# Antibody mutations at the interface with a DUF1450 protein

The target was a DUF1450 domain-containing protein from Bacillaceae.

Target sequence: METRKGAIKPSFSFCLTNLDMYSGVVEQKLRYKGFKTIEFHCLGLCADCMNGSVAIKDENEIVNPEEWLCSE

Starting antibody Fv, with heavy (HC) and light (LC) chains each numbered sequentially: VH: EVQLVESGGGLVQPGGSLRLSCAASGFTLSSYPMHWVRQAPGKGLEWVAATIRGGGITTYADSVKGRFTISADTSKNTAYLQMNSLRAEDTAVYYCARLQSSGFGGFDYWGQGTLVTVSS VL: DIQMTQSPSSLSASVGDRVTITCRASQSVAFLLAWYQQKPGKAPKLLIYSSDKLESGVPSRFSGSRSGTDFTLTISSLQPEDFATYYCQQLFNGITFGQGTKVEIK

The predicted pose of the binder on its target:
Amino acid sequence: METRKGAIKPSFSFCLTNLDMYSGVVEQKLRYKGFKTIEFHCLGLCADCMNGSVAIKDENEIVNPEEWLCSE
Amino acid sequence: EVQLVESGGGLVQPGGSLRLSCAASGFTLSSYPMHWVRQAPGKGLEWVAATIRGGGITTYADSVKGRFTISADTSKNTAYLQMNSLRAEDTAVYYCARLQSSGFGGFDYWGQGTLVTVSS
Amino acid sequence: DIQMTQSPSSLSASVGDRVTITCRASQSVAFLLAWYQQKPGKAPKLLIYSSDKLESGVPSRFSGSRSGTDFTLTISSLQPEDFATYYCQQLFNGITFGQGTKVEIK
């Protein structure tokens, strides 16, 4: 798979708790496809984190990364 | 109505131990991240510890790691902070706080605080 | 560790003044920043979460904004009850608070 030159791929930030519970696989898929992922230790995501896969896209937007990846 | 009530503060000598309690009402404690935040007299706020899933996952500030233990008793809807090997710099008002349930929020409910004084 | 630097450390202002308090993160915290008000002898009260979202029950004269790693709390028309110390707090990587800004009413 080739990364398009000059294109900026979105980044995805994942809380470590959500990675442990839900998002580990989707983070690995994003990394394999060449997307930047950032891991953070946010203690405040536990309500969101307990309800399923969640990430912050481009440091600005809450997304479900599994749904986002499927729609691409 | 959501309420948090801390108790268990007091005067203790250096090297001593105290156990703080945070009794929650109006919500199920194990469904929310619960935190301890402290404030030394005349100083700012310092995060201390957190528990998720009613004690299943715990995290500590470096300054207290190995000395403090956060836990919860879901049958009593109460969180605890066991403080061992206390030092003068642990003197503070200790607050328990609940993190908001959505939107990557902040601490929306705090208790009134309980004073811990560590002095010879 | 992420350092949160507030400025100023204190200020004096008159009722009706527009007050701004800034908080700078030492690295990215995305939008995961909250503002608190604390009055003497009381627990902190949440004002703003997620950089710019007003907490329920907080007067609309309070607002938050973000520019990169710089965050601002604004009180559009200072009231006598706004005498307090204000703290910013990031929750992107761990939890750290700014050192506080004391607002005094002339």

Every structure here was predicted, and every binding outcome was inferred from those predictions rather than measured.

## CDR-L3 and the heavy-chain loops

The first variant, LC I95->V, left predicted affinity about the same as that of the starting design, which remained the baseline. Neither side chain made lasting contact with the target from this CDR-L3 position, so removing a methyl group probably had little to disturb.

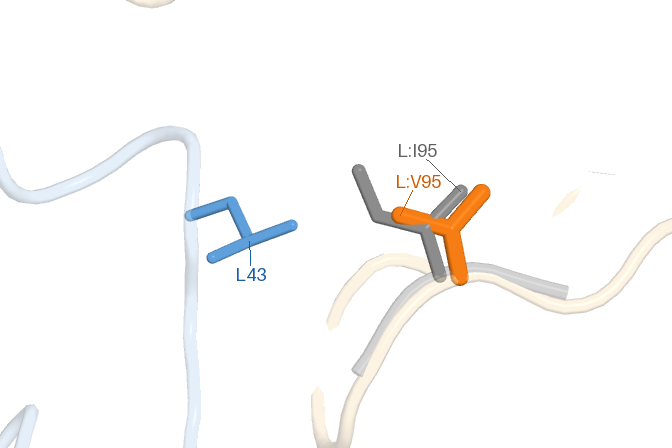
LC I95->V near target L43, with the old side chain in gray, the new one in orange and target residues in blue. Only one of the repeated predictions is pictured each time, with dashes for its possible hydrogen bonds; the text goes by what most predictions agree on, which may be fewer bonds.

With HC P33->N and HC G103->I together, computed binding hardly moved, and neither was kept. In CDR-H1, P33 had grazed target C46, whereas N33 grazed target G44. In CDR-H3, I103 rested against target I62 but lacked the backbone hydrogen bond that G103 had made to target D48. LC R66 also gained a hydrogen bond to target N60. These gains and losses may have cancelled out.

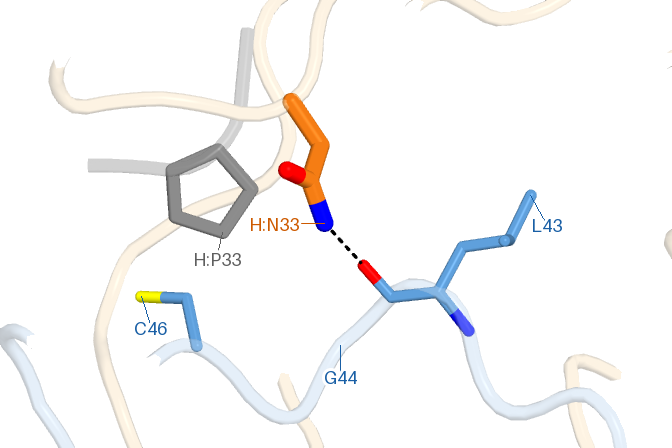
HC P33->N with target L43, G44 and C46.

Pairing HC T59->V with LC G94->L also made no real difference to predicted affinity, and the baseline stood. Valine, similar in shape to threonine, kept the CDR-H2 contact with target L43. LC L94 preserved the backbone-to-backbone hydrogen bond with target H41 and added side-chain packing there, without evident benefit.

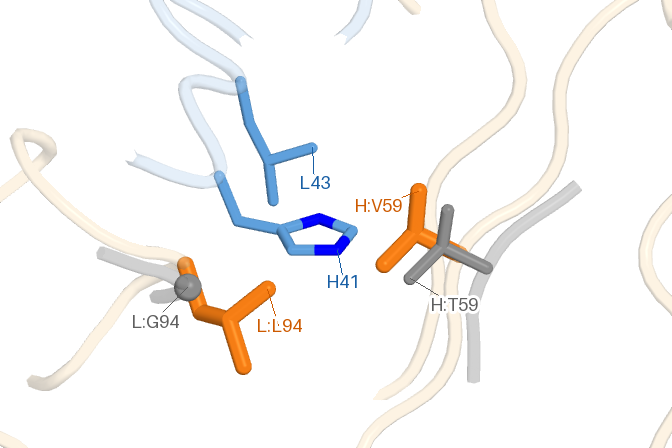
LC G94->L and HC T59->V with target H41 and L43.

## CDR-L1 and CDR-H2

LC F31->Q was predicted to diminish binding and was dropped. The CDR-L1 phenylalanine had lain against target I56, N60 and I62, and with glutamine the complex could not be modelled reliably. A polar amide was probably a poor cover for the target's isoleucines. Because this mutation stood alone, it singled out LC position 31 as sensitive.

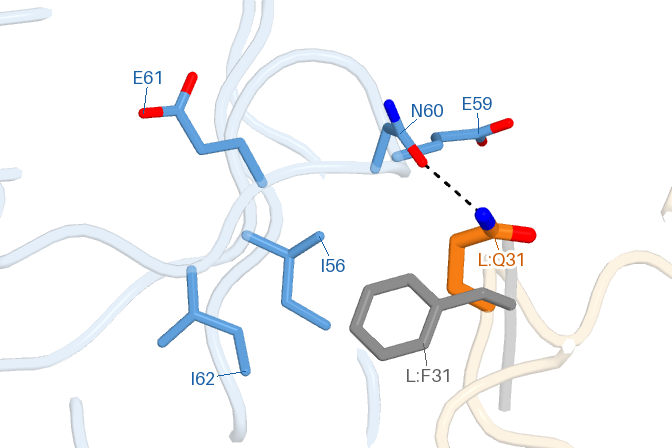
LC F31->Q with target I56, N60, I62 and their neighbors.

Predicted affinity rose with HC I52->F and HC G55->F, making this variant the baseline. Both sat in CDR-H2, where I52 had touched target M50 and G55 had made no lasting contact. F52 now reached target A47 as well as M50, and F55 also settled against M50, while HC R53 lost its contact with that residue. Methionine's flexible, sulfur-containing side chain packs well with aromatic rings, which plausibly explained the gain, though neither mutation was tested alone.

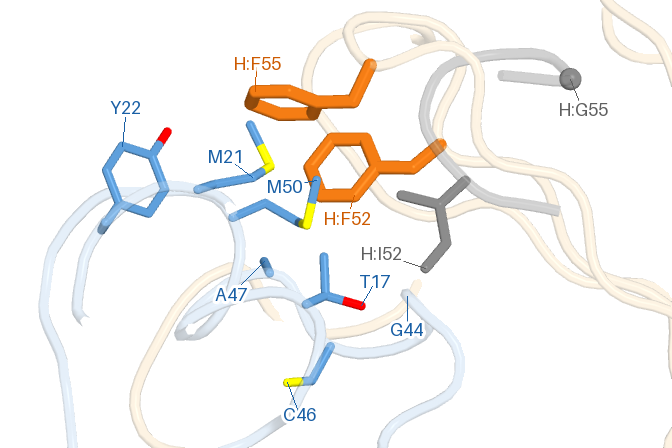
HC I52->F and HC G55->F with target residues including M21, A47 and M50.

## CDR-H2 and its neighbors around target L45 to M50

The combination of HC F52->R, HC S102->D and HC F104->L was predicted to bind far worse and was discarded. No dependable binding arrangement emerged, so only the old contacts offered clues. F52 had covered nonpolar target A47 and M50, an awkward place for a charge. S102 had brushed target D48, which an aspartate might repel. In CDR-H3, F104 had spanned target C46, D48, C49, I56 and I62, with a backbone hydrogen bond to D48, and leucine may have been too small to replace it. Any of these changes could have been responsible.

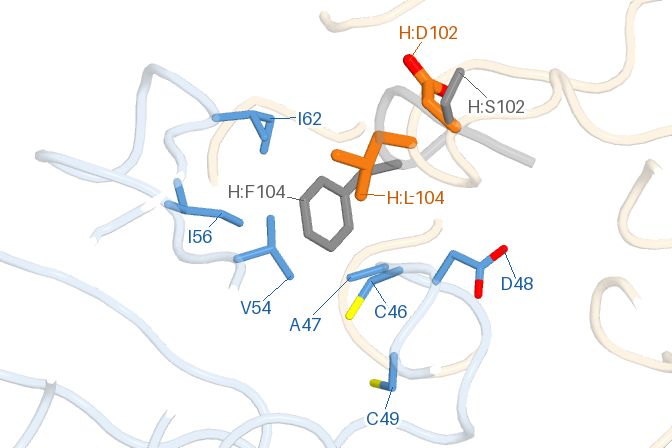
HC F104->L and HC S102->D with target C46 to C49, V54, I56 and I62.

Computed binding went down sharply with HC P33->A, HC F52->N and HC F55->G, so the baseline was retained. The position of the antibody on the target became uncertain. In the baseline, P33 had met target L45 and A47, F52 had met A47 and M50, and F55 had met M50. All the replacements were smaller, and together they probably stripped too much nonpolar surface from this patch.

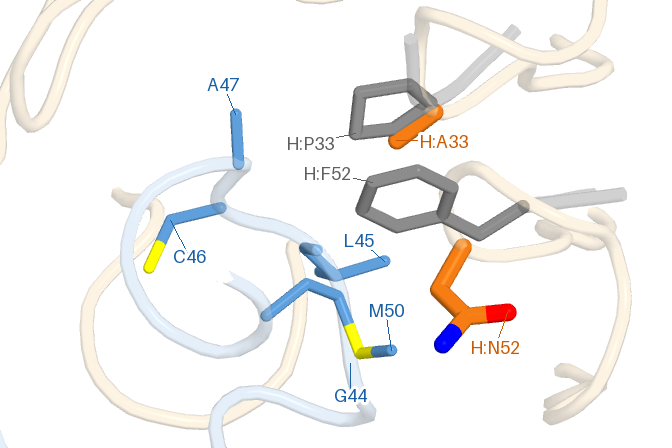
HC F52->N and HC P33->A with target G44 to A47 and M50.

For HC P33->M with HC Q100->F, predicted affinity decreased, and both were set aside. M33 contacted target L43 and C46 instead of L45 and A47. In CDR-H3, Q100 had skimmed target A47, but F100 found no stable partner. New contacts formed between HC T59 and target H41, LC L32 and target L45, and LC L91 and target G44. However, HC F104 lost target C46 and C49 and its backbone hydrogen bond to D48. The larger side chains may have shifted the interface at the expense of F104.

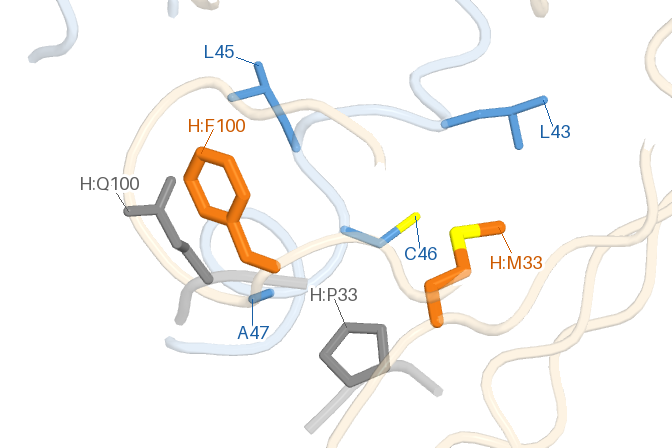
HC P33->M and HC Q100->F with target L43, L45, C46 and A47.

HC F52->T plus HC S102->V sent computed binding steeply down and was not pursued. The model gave no trustworthy placement for the complex. Threonine was probably too short to cover target A47 and M50 as F52 had, while valine put a branched, nonpolar group where S102 had lightly met target D48. Every sharp fall so far had involved losing F52, but always alongside other mutations.

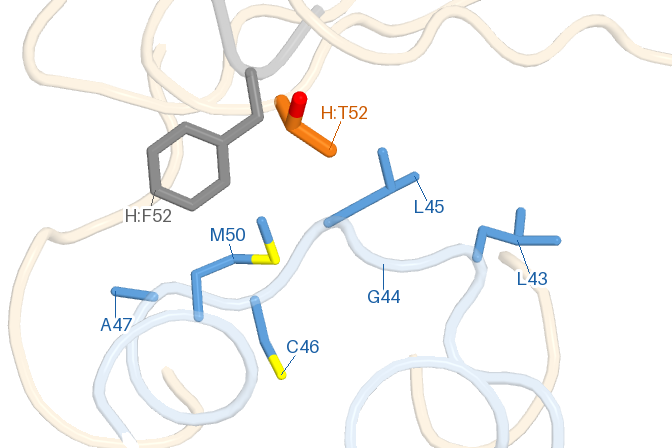
HC F52->T with target L43 to A47 and M50.

## Both chains, from target F40 to I62

A variant carrying HC T59->N, LC F31->M and LC F92->M was predicted to bind better and became the baseline. HC N59 kept the contact with target L43 and added a hydrogen bond to its backbone. LC M31 lay against target I56, N60 and I62, as phenylalanine had, and gained a backbone-to-backbone hydrogen bond with target E59. In CDR-L3, M92 maintained the contact with target F40. Adding hydrogen bonds while preserving nonpolar packing was a likely source of the gain, but no single mutation could be credited.

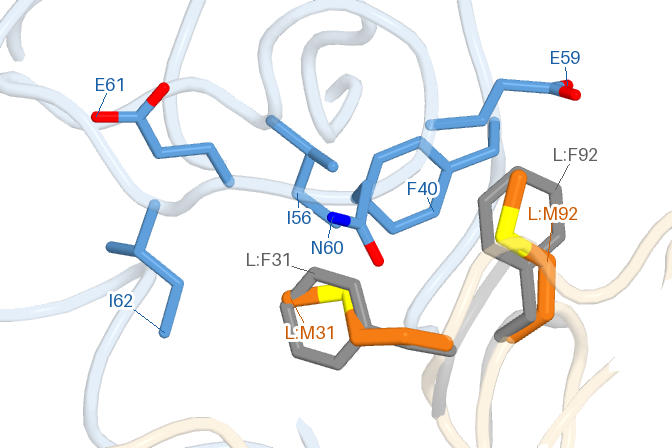
LC F31->M and LC F92->M with target F40, I56 and E59 to I62.

Predicted affinity held roughly steady with HC F52->Y, which was not adopted. Tyrosine retained the contacts with target A47 and M50 and added a hydrogen bond to target N51. The ring seemed to matter more than the hydroxyl, perhaps because the new bond only replaced interactions with water.

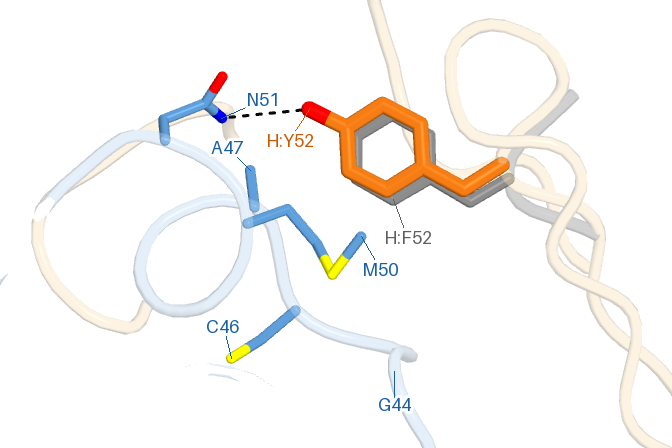
HC F52->Y with target G44, C46, A47, M50 and N51.

Together, HC S101->H, HC F104->N and LC M31->Y were predicted to diminish binding greatly, and none was kept. The resulting complex was too uncertain to read new contacts from. HC S101 had only skirted target A47, D48 and N51. HC F104, by contrast, had covered a largely nonpolar surface that included target C46, C49, V54, I56 and I62, making a small, polar asparagine a likely culprit. Tyrosine might also have disturbed the fit of LC position 31 against target I56, N60 and I62, or its backbone bond to E59.

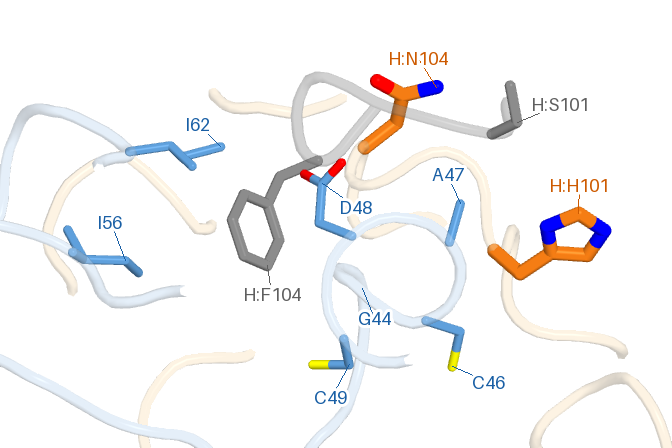
HC F104->N and HC S101->H with target G44, C46 to C49, I56 and I62.

With HC N59->T, HC S101->P and LC M31->F, predicted affinity fell, leaving the baseline in place. Restoring HC T59 and LC F31 preserved their packing but removed the hydrogen bonds to the backbones of target L43 and E59. HC P101 only brushed target A47 and D48, and HC P33 lost contact with target C46. New contacts from HC T59 to target L45 and from LC R66 to target N60 apparently did not compensate. This supported a role for the lost hydrogen bonds, although proline could also have strained CDR-H3.

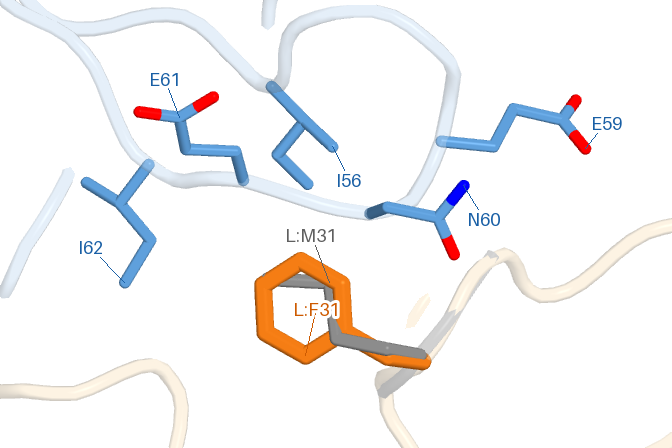
LC M31->F with target I56 and E59 to I62.

## CDR-H3 and CDR-H1 beside target L45 and A47

Computed binding went up with HC L99->H, which was carried forward as the baseline. Leucine had rested against target C46, whereas histidine formed a hydrogen bond to the backbone of target L45. The gain came even though HC P33 lost target C46 and HC F55 lost target M21. This lone CDR-H3 mutation suggested that giving the target backbone a polar partner was worth more here than the packing it displaced.

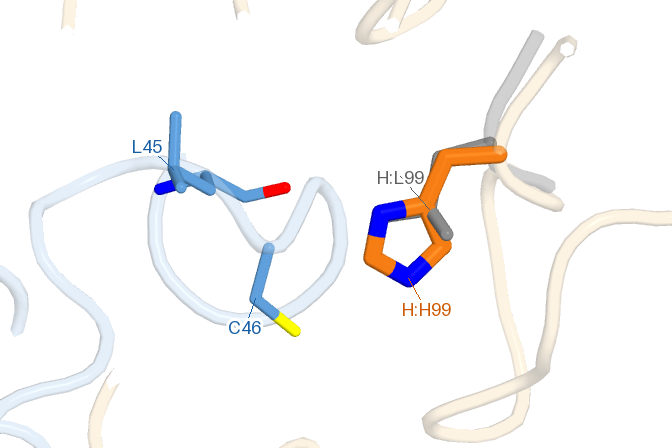
HC L99->H with target L45 and C46.

HC H35->W combined with HC S101->Q was predicted to bind worse and was left behind. In CDR-H1, tryptophan contacted target L45 just as histidine had. Q101 pressed against target A47, replacing the glancing contacts of serine with A47, D48 and N51. These contacts did not explain the decline, though crowding by the larger side chains was possible.

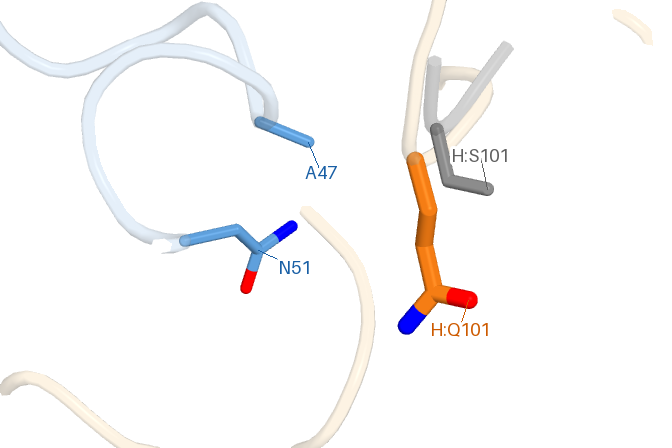
HC S101->Q with target A47 and N51.

When HC P33->A accompanied HC H35->W and HC S101->Q, predicted affinity again decreased relative to the baseline, and the variant was not retained. W35 and Q101 touched target L45 and A47, respectively, as before. A33 kept proline's contact with target L45 but lost A47, while LC N93 gained a contact with target F40. Shrinking HC position 33 did not rescue the pair.

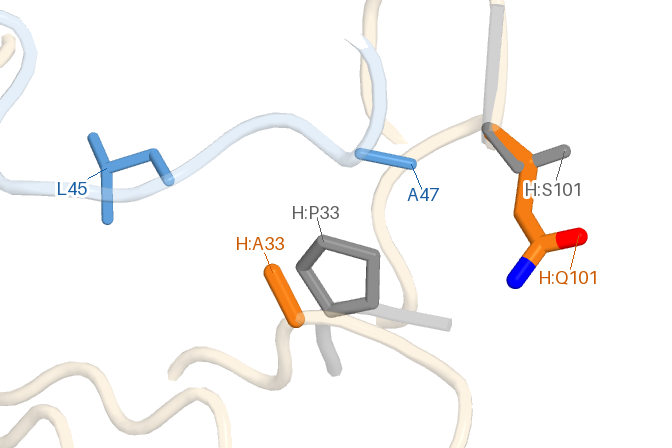
HC S101->Q and HC P33->A with target L45 and A47.

## The assembled interface

The best design overall carried HC I52->F, G55->F, T59->N and L99->H, together with LC F31->M and F92->M. It was predicted to bind far better than the starting antibody, and its interface was modelled with confidence.

Final sequences: VH: EVQLVESGGGLVQPGGSLRLSCAASGFTLSSYPMHWVRQAPGKGLEWVAATFRGFGITNYADSVKGRFTISADTSKNTAYLQMNSLRAEDTAVYYCARHQSSGFGGFDYWGQGTLVTVSS VL: DIQMTQSPSSLSASVGDRVTITCRASQSVAMLLAWYQQKPGKAPKLLIYSSDKLESGVPSRFSGSRSGTDFTLTISSLQPEDFATYYCQQLMNGITFGQGTKVEIK

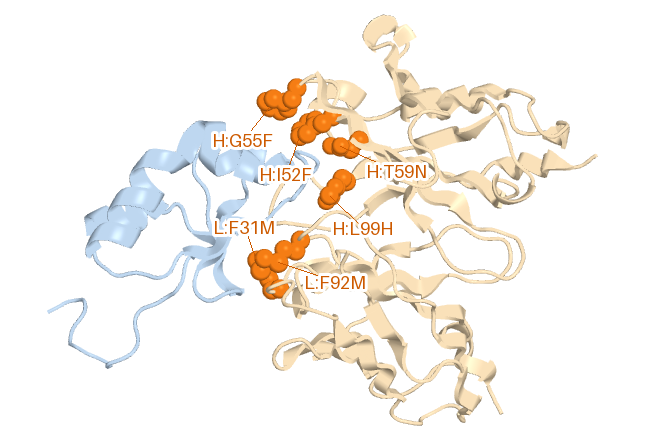
The whole final complex, with the target in pale blue, the antibody in pale orange and the side chains that differ from the start as orange spheres.

Against this target, the predictions favored broad nonpolar coverage. That meant an aromatic ring, phenylalanine or tyrosine, at HC 52 over target A47 and M50, with HC F55 beside M50. HC F104 covered target C46, C49, V54, I56 and I62. LC 31 needed a sizeable nonpolar side chain against target I56 and I62, and the best design used methionine both there and at LC 92, against target F40.

The predictions also favored hydrogen bonds to the target backbone, most clearly from HC H99 to target L45. HC N59 bonded to target L43, LC N93 and G94 to target H41, and LC M31 and R66 to target E59, with R66 also forming a salt bridge.

Glutamine at LC 31 was disfavored on its own. The other cautions came only from combined mutations: short polar or charged residues at HC 52, smaller ones at HC 104, and replacements for HC H35, S101 or S102. Extra contacts alone, as with LC L94 or HC Y52, were not enough to raise predicted affinity.